# Substitutions in a nanobody against a DUF2500 family protein

The target was a DUF2500 family protein from Bacillota.

Target sequence: MKKEEAIIRVEATLVNKQTANYNAVEGLEDPMEMYELDFEANGKIVSFEVSIFEYQVVEVGMKGLLVYKGVDLISFGNWIKDFKMK

Starting nanobody sequence: QVQLQESGGGLVQPGGSLRLSCAASGFDFKDYRMSWVRQAPGEGREWVSYIGRTGLYMYYARSVKGRFTIARDNVKNTLYLLMDSLKSDDTAVYYCARAGLKLSEPFEYDHWGQGTQVTVSS

Modelled complex:
């Protein structure tokens, strides 16, 4: 039976952001660029893989409404918005 | 306990296609980055493909790019490898591998499946 994740809306603080970049590792054809954001909400840490564009528009300490579904970041405050395929 | 079980391997002619599956249990699958790694007879392990937690960030070894597609289903806790245009050089045991939680170490695997044999013969 297929379970759908619920959309969660919660006030959160960005508490950490990380990046990693790998070139020519393990026979890799294209550069591997990875970006991750860690939020604190209700005493818990939730983390998301994001694009460089989402990564660049936020800084640690920012607070706002975090909207997500499972591991998918939907929006954060007025800085990250999901306008695609509305 | 963590379990990874591959399936879908078999014998196929050059130019053929196969779909591999890796069923995951005993852990929260959506939290882990995953890879496929293969080992041909008499060779070391060769990384094939990587997929991030969301399924949106995928990377491929040069030898398979354009022919293979990695995918995941976080509802069914299953990792996939769709293999097209298979060549004899693709003959190997294919393993599902779970990366550790550190973003800085995406090729450090802490659990492996048993493997599934893919044989491409002319």
């Amino acid at each position: 039976m297929k379970k759908e994740e619920a959309i969660i809306r919660v006030e959160a603080t960005l508490v950490n952001k990380q990046t990693a970049n790998y070139n020519a590792v393990e026979g890799l054809e294209d550069p591997m660029e990875m970006y991750e954001l860690d939020f604190e909400a209700n005493g818990k840490i939730v983390s998301f893989e994001v694009s460089i564009f989402e990564y660049q528009v936020v800084e640690v300490g920012m607070k706002g409404l975090l909207v997500y579904k499972g591991v998918d970041l939907i929006s954060f405050g007025n800085w990250i918005k999901d306008f695609k395929m509305k | 306990q963590v379990q990874l079980q591959e399936s879908g391997g078999g014998l196929v002619q050059p130019g053929g296609s196969l779909r591999l599956s890796c069923a995951a249990s005993g852990f929260d699958f959506k939290d882990y980055r995953m890879s496929w790694v293969r080992q041909a007879p008499g060779e070391g392990r060769e990384w094939v493909s990587y997929i991030g937690r969301t399924g949106l960030y995928m990377y491929y070894a040069r030898s398979v790019k354009g022919r293979f597609t990695i995918a995941r289903d976080n509802v069914k806790n299953t990792l996939y490898l769709l293999m097209d245009s298979l060549k004899s050089d693709d003959t190997a045991v294919y393993y599902c591998a779970r990366a550790g939680l550190k973003l800085s170490e995406p090729f450090e695997y802490d659990h492996w499946g048993q493997g599934t044999q893919v044989t491409v013969s002319s």

All structures and binding outcomes were computed predictions, with none measured experimentally.

## Trial 1: Tyr57Gln/Tyr59Phe

Variant Tyr57Gln/Tyr59Phe was predicted to be a severely compromised binder relative to the baseline, initially the starting design. In CDR2, Tyr57 and Tyr59 had hydrogen-bonded to the target backbone at Ser51 and Glu33, respectively. Losing the first ring and the second hydroxyl may have loosened this region, but the variant could not be placed reliably.

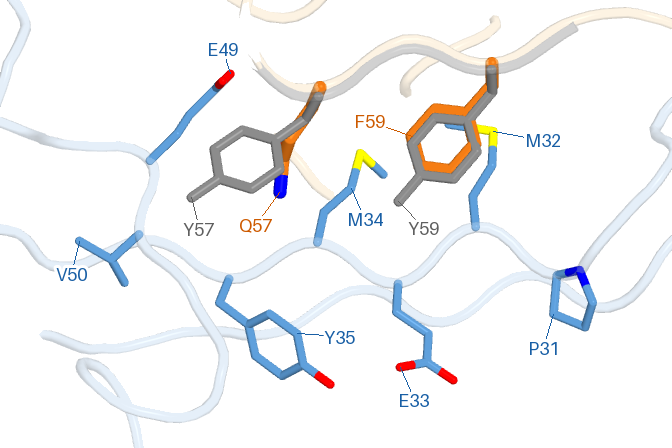
Tyr57Gln/Tyr59Phe near target Met32, Glu33 and Glu49, with old side chains gray, new ones orange and target residues blue. Here and below, any dashes link polar atoms that lie close in one sampled model; some don't hold up in repeat predictions, and the text doesn't count them.

## Trial 2: Arg33His/Arg53Tyr

Versus the baseline, Arg33His/Arg53Tyr was predicted to bind far more weakly. Arg33 in CDR1 had formed salt bridges with target Glu36 and Glu49, and Arg53 in CDR2 with Glu36. No dependable pose emerged, plausibly because largely neutral rings could not complement this acidic patch.

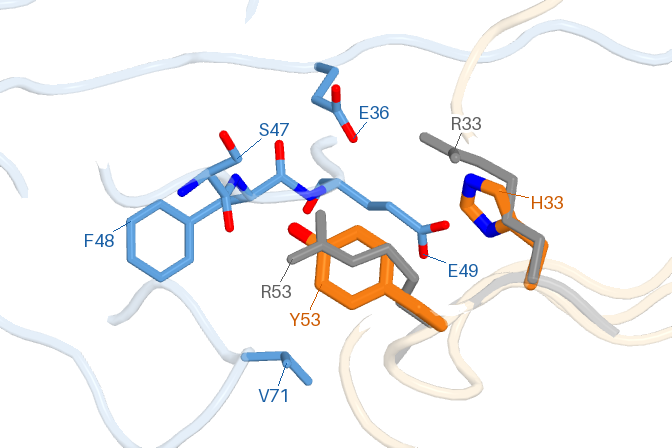
Arg33His/Arg53Tyr laid onto the baseline pose, near target Glu36, Ser47 and Glu49.

## Trial 3: Asp31Arg/Tyr59Thr

The Asp31Arg/Tyr59Thr variant's modelled engagement with the target faded sharply. Asp31 in CDR1 had only grazed target Val71, whereas binder Tyr59 had rested against target Pro31 and Met32. Threonine may have been too short to replace it, although the pose was uncertain and the charge reversal could also have contributed.

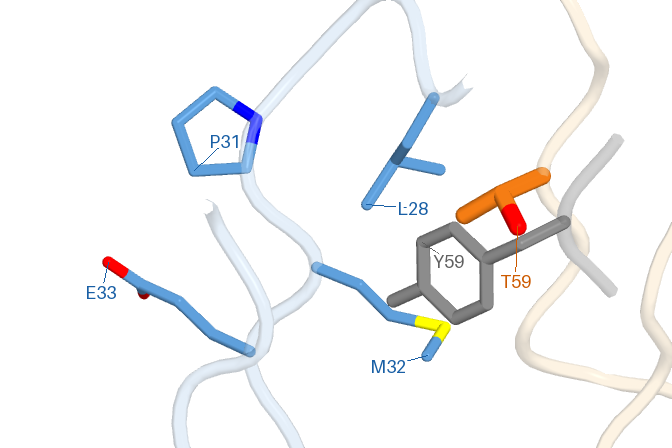
Tyr59Thr near target Pro31, Met32 and Glu33.

## Trial 4: Arg53Lys/Phe107Gly

Variant Arg53Lys/Phe107Gly behaved as a much poorer binder in the prediction, with no reliable placement. Lysine retained the charge but not the branched group with which binder Arg53 had engaged target Glu36. Glycine removed a CDR3 ring that had covered target Val25 and Met32. Either loss could have been responsible.

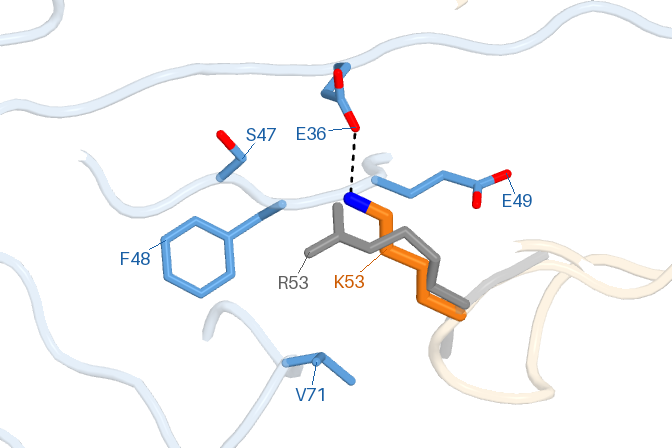
Arg53Lys near target Glu36, Ser47 and Glu49.

## Trial 5: Gly52Asn/Phe107Tyr

Against the baseline, Gly52Asn/Phe107Tyr had far weaker computed binding. Gly52 in CDR2 had lightly brushed target Glu49, so a side chain there may have caused crowding. Alternatively, the hydroxyl of binder Tyr107 may have suited nonpolar target Val25 and Met32 poorly. The pose was too uncertain to tell.

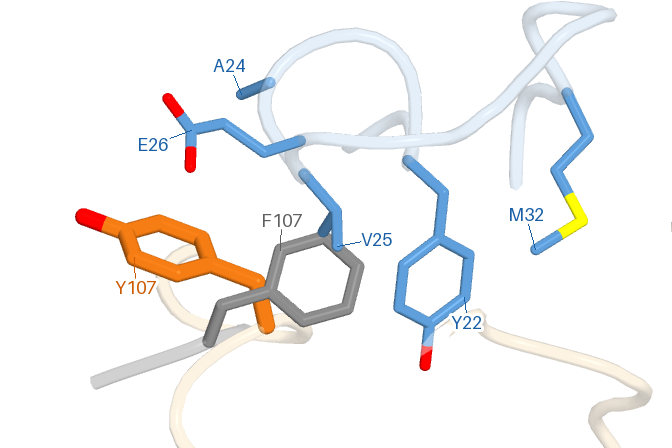
Phe107Tyr near target Tyr22, Val25 and Met32.

## Trial 6: Tyr57Arg/Phe107Gly

The Tyr57Arg/Phe107Gly variant's predicted engagement fell steeply, leaving no trustworthy pose. Binder Tyr57 had lain against target Glu49 and Val50, and binder Phe107 against target Val25 and Met32. Adding positive charge near Glu49 apparently could not compensate for removing these rings.

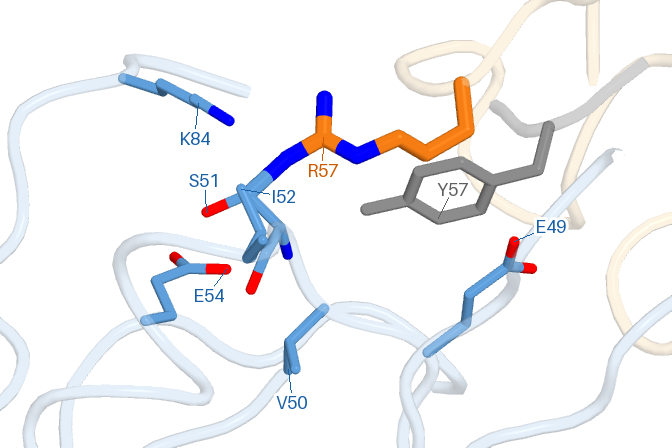
Tyr57Arg near target Glu49, Val50 and Ser51.

## Trial 7: Lys30Gln/Ala99Pro

Variant Lys30Gln/Ala99Pro was predicted to be an improved binder and became the baseline. Gln30 in CDR1 touched target Val71 as lysine had, while position 99 in CDR3 made no persistent contact before or after. Framework Trp47 gained contact with target Met32, and framework Val75 left target Lys2. These shifts did not clearly explain the gain; proline may have stiffened CDR3 favorably.

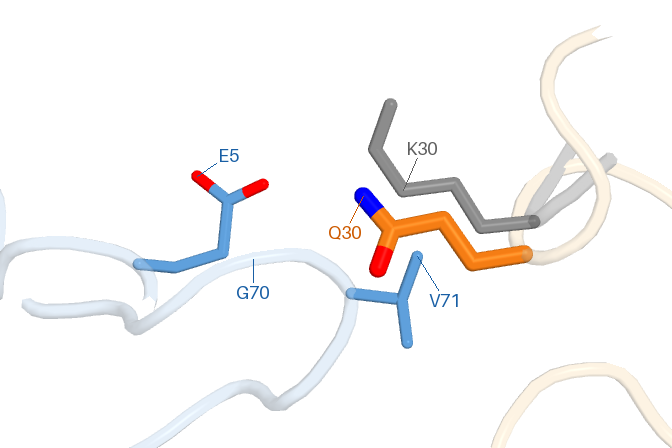
Lys30Gln near target Glu5, Gly70 and Val71.

## Trial 8: Asp31Tyr/Leu103Phe

Versus the baseline, Asp31Tyr/Leu103Phe was predicted to bind more tightly, and both substitutions were carried forward. Binder Tyr31 settled against target Val71, which aspartate had scarcely reached. Phe103 in CDR3 kept leucine's contacts with target Gln18, Thr19, Ala20, Met34 and Glu36, and added Tyr35. Broader packing by either ring may have outweighed the lost salt bridge between binder Arg33 and target Glu36.

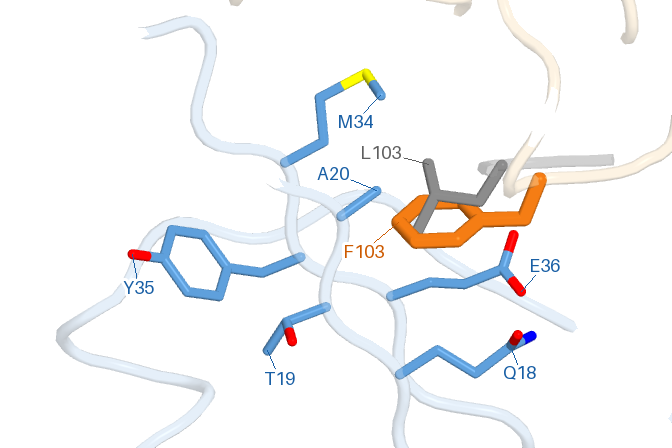
Leu103Phe near target Gln18, Ala20, Met34 and Tyr35.

## Trial 9: Tyr31Phe/Phe107Trp

The Tyr31Phe/Phe107Trp variant's computed engagement faded greatly. Binder Phe31 still met target Val71, but binder Trp107 kept target Tyr22 while losing Met32. Binder Tyr50 also lost Met32, although framework Trp47 gained it. The bulkier indole may have disturbed packing around this methionine.

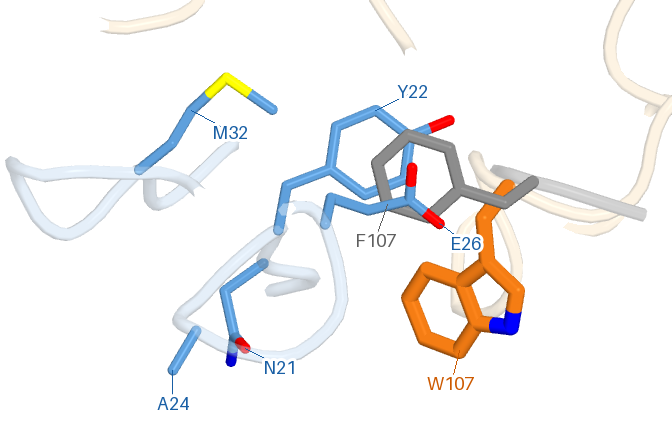
Phe107Trp near target Tyr22 and Met32.

## Trial 10: Arg33Tyr/Thr54His

Variant Arg33Tyr/Thr54His was modelled as a severely compromised binder whose position was unresolved. In this baseline, binder Arg33 had only skimmed target Met34 and Glu49, while Thr54 in CDR2 leaned on target Val71. The new rings may have been difficult to accommodate, and a positive charge near the acidic patch was lost.

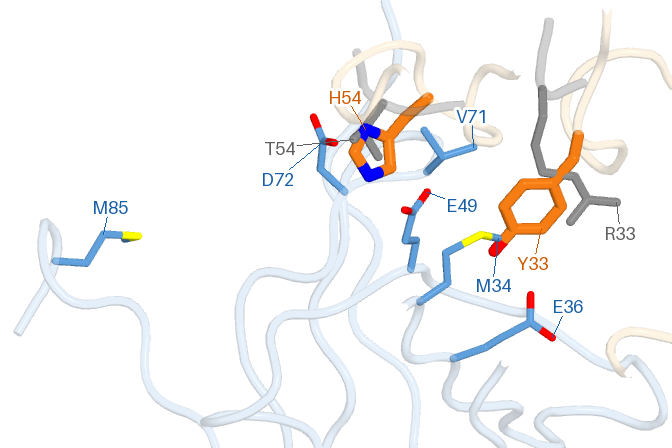
Arg33Tyr/Thr54His near target Met34, Glu49 and Val71.

## Trial 11: Arg53Lys/Phe103Tyr

Compared with the baseline, Arg53Lys/Phe103Tyr was expected to bind more weakly. Binder Lys53 kept its backbone hydrogen bond to target Glu49 but lacked arginine's salt bridges to Glu36 and Glu49. Binder Tyr103 preserved the ring's packing and added a hydrogen bond to the target Tyr35 backbone, making lysine the likelier cause.

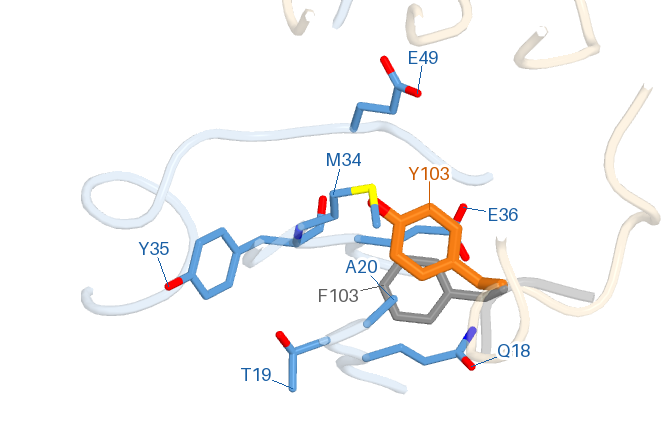
Phe103Tyr near target Gln18, Tyr35 and Glu36.

## Trial 12: Tyr50Trp/Tyr57Trp

The Tyr50Trp/Tyr57Trp variant's predicted engagement remained about steady, and the baseline was retained. In CDR2, Trp50 exchanged target Met32 for Tyr22, while Trp57 gained target Met34 but lost the hydrogen bond to Ser51. Binder Arg33 regained its salt bridges, whereas binder Tyr59, Pro106 and Phe107 lost contacts. Gains and losses appeared to cancel.

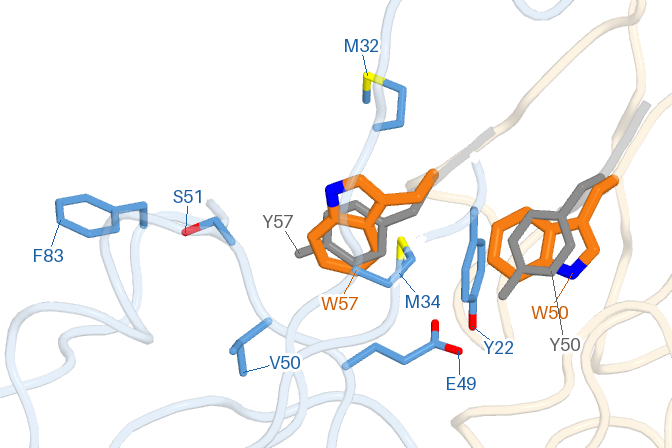
Tyr50Trp/Tyr57Trp near target Tyr22, Met32, Met34 and Ser51.

## Trial 13: Arg53Leu/Phe103Met

Variant Arg53Leu/Phe103Met behaved as a poorer binder in the prediction. Binder Leu53 reached target Val71 but could not form salt bridges with Glu36 and Glu49. Binder Met103 kept most of phenylalanine's contacts but lost target Tyr35. The missing charge, the missing ring or both could have mattered.

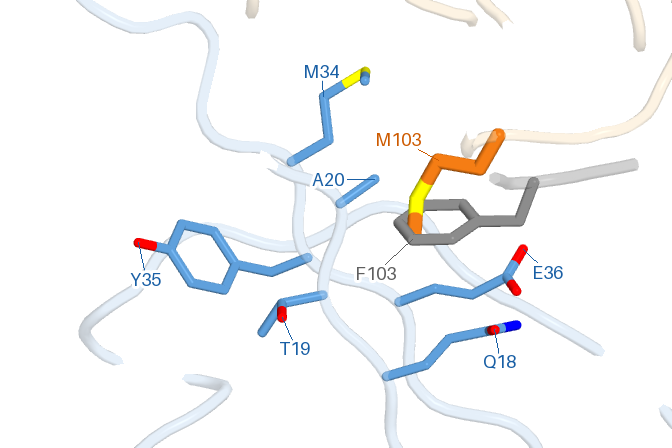
Phe103Met near target Met34, Tyr35 and Glu36.

## Trial 14: Arg53Ser/Pro106Tyr

Versus the baseline, Arg53Ser/Pro106Tyr had far weaker modelled binding and no credible pose. Serine lacked the reach and charge to pair with the target glutamates. Pro106 had nestled against target Tyr22 and Met34, and tyrosine there may have crowded the site or reshaped CDR3.

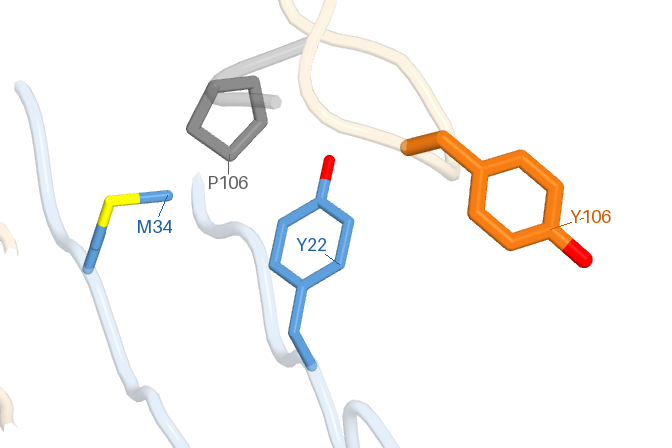
Pro106Tyr laid onto the baseline pose, near target Tyr22 and Met34.

## Trial 15: Met34Phe/Gly55Ser

The Met34Phe/Gly55Ser variant's predicted engagement intensified, and it became the baseline. Neither binder position, 34 in CDR1 or 55 in CDR2, contacted the target consistently before or after. Nearby, binder Arg33 recovered salt bridges to target Glu36 and Glu49, and binder Arg53 reached target Val71, while binder Thr54 and Tyr57 lost contacts. The benefit was probably indirect, through loop positioning.

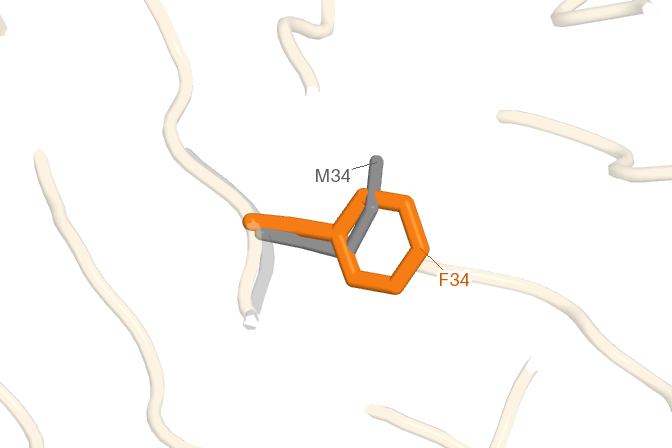
Binder Met34Phe, with no target residue close enough to be drawn.

## Trial 16: Tyr59Met/Phe103Glu

Variant Tyr59Met/Phe103Glu was computed to be a greatly compromised binder. Binder Glu103 gave up the ring's broad packing and placed a negative charge beside target Glu36, probably causing repulsion. Binder Met59 touched target Tyr22 and Met32 but lost the hydrogen bond to the Glu33 backbone.

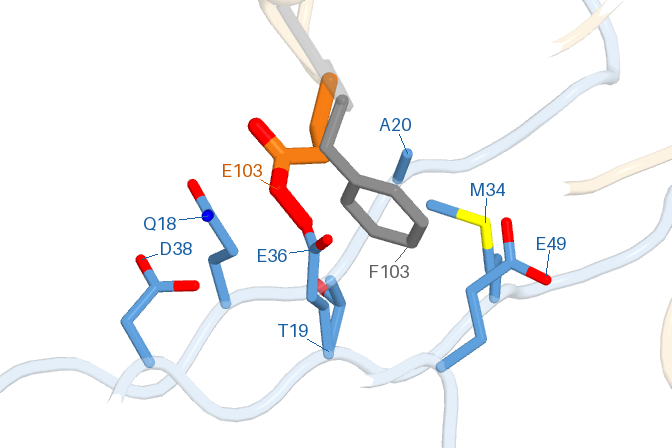
Phe103Glu near target Gln18, Met34 and Glu36.

## Trial 17: Gln30Arg/Phe103Leu

Against the baseline, Gln30Arg/Phe103Leu was predicted to bind far more weakly. Binder Arg30 replaced a hydrogen bond to target Glu5 with a salt bridge but left Val71. Binder Leu103 gained a backbone hydrogen bond to target Gln18 but left Ala20, and binder Arg33 lost its bridge to target Glu49. The new polar contacts apparently did not offset these losses.

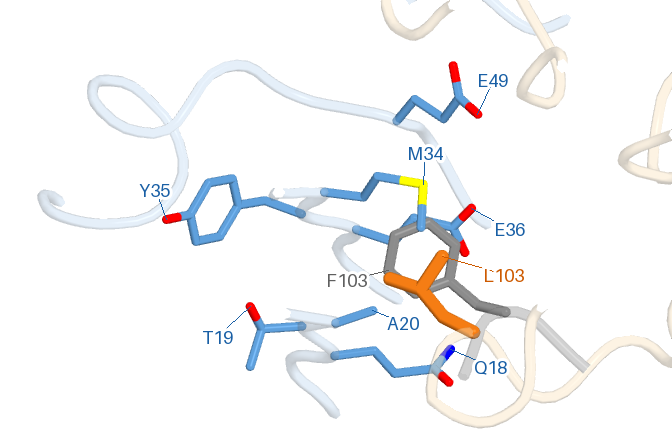
Phe103Leu near target Gln18, Ala20 and Tyr35.

## Trial 18: Tyr59Asn/Ser104Thr

The Tyr59Asn/Ser104Thr variant's modelled engagement faded. Binder Asn59 met target Tyr22 and Leu28 instead of Met32 and Met34, and no longer bonded to Glu33. In CDR3, Thr104 lost serine's backbone hydrogen bond to target Tyr22, perhaps because its branched side chain shifted the loop.

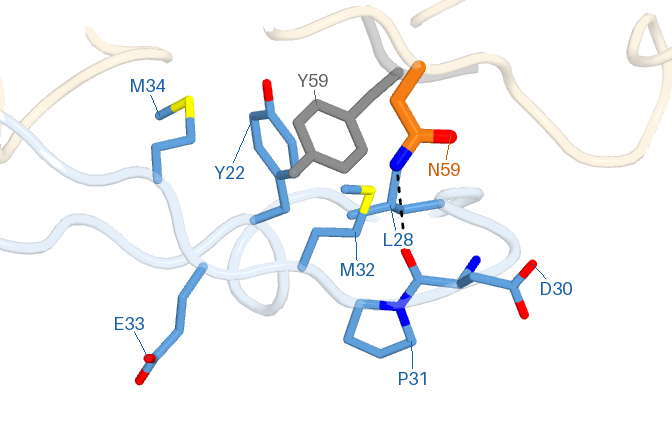
Tyr59Asn near target Tyr22, Leu28, Met32 and Glu33.

## Final design

The best design came from trial 15 and carried Lys30Gln/Asp31Tyr/Met34Phe/Gly55Ser/Ala99Pro/Leu103Phe. It was predicted to bind far better than the starting nanobody.

Final sequence: QVQLQESGGGLVQPGGSLRLSCAASGFDFQYYRFSWVRQAPGEGREWVSYIGRTSLYMYYARSVKGRFTIARDNVKNTLYLLMDSLKSDDTAVYYCARPGLKFSEPFEYDHWGQGTQVTVSS

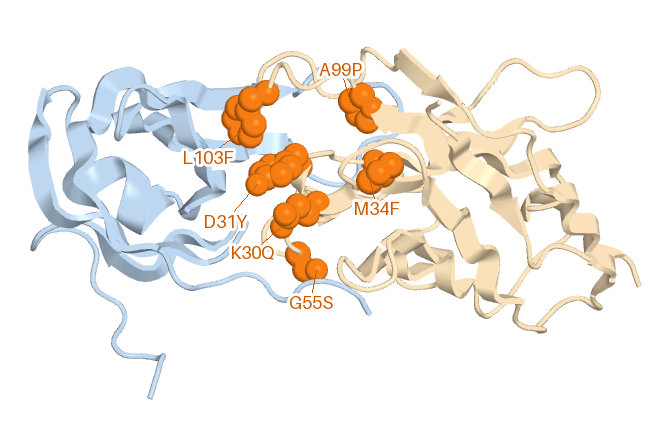
The final complex, with the target pale blue, the binder pale orange and side chains differing from the start as orange spheres.

## What the predictions favored

Because substitutions came in pairs, preferences at single positions were inferences. The predictions favored arginine at binder positions 33 and 53, facing target Glu36 and Glu49. Every variant replacing either fared worse, even with lysine at 53.

Around these charges, they favored aromatic packing: binder Phe103 across the target strands bearing Ala20 and Tyr35, binder Phe107 on target Tyr22, Val25 and Met32, and binder Tyr59 on target Met32 and Met34, with a hydrogen bond to the Glu33 backbone. Binder positions 50 and 57 accepted paired tyrosines or tryptophans. Improvements accompanied binder Gln30 and Tyr31 beside target Val71, and binder Phe34, Ser55 and Pro99, which may have shaped the loops.

The predictions disfavored variants that placed an acid at binder position 103, removed the ring at 59 or 107, enlarged Phe107, or added bulk at Gly52, Thr54, Ser104 or Pro106.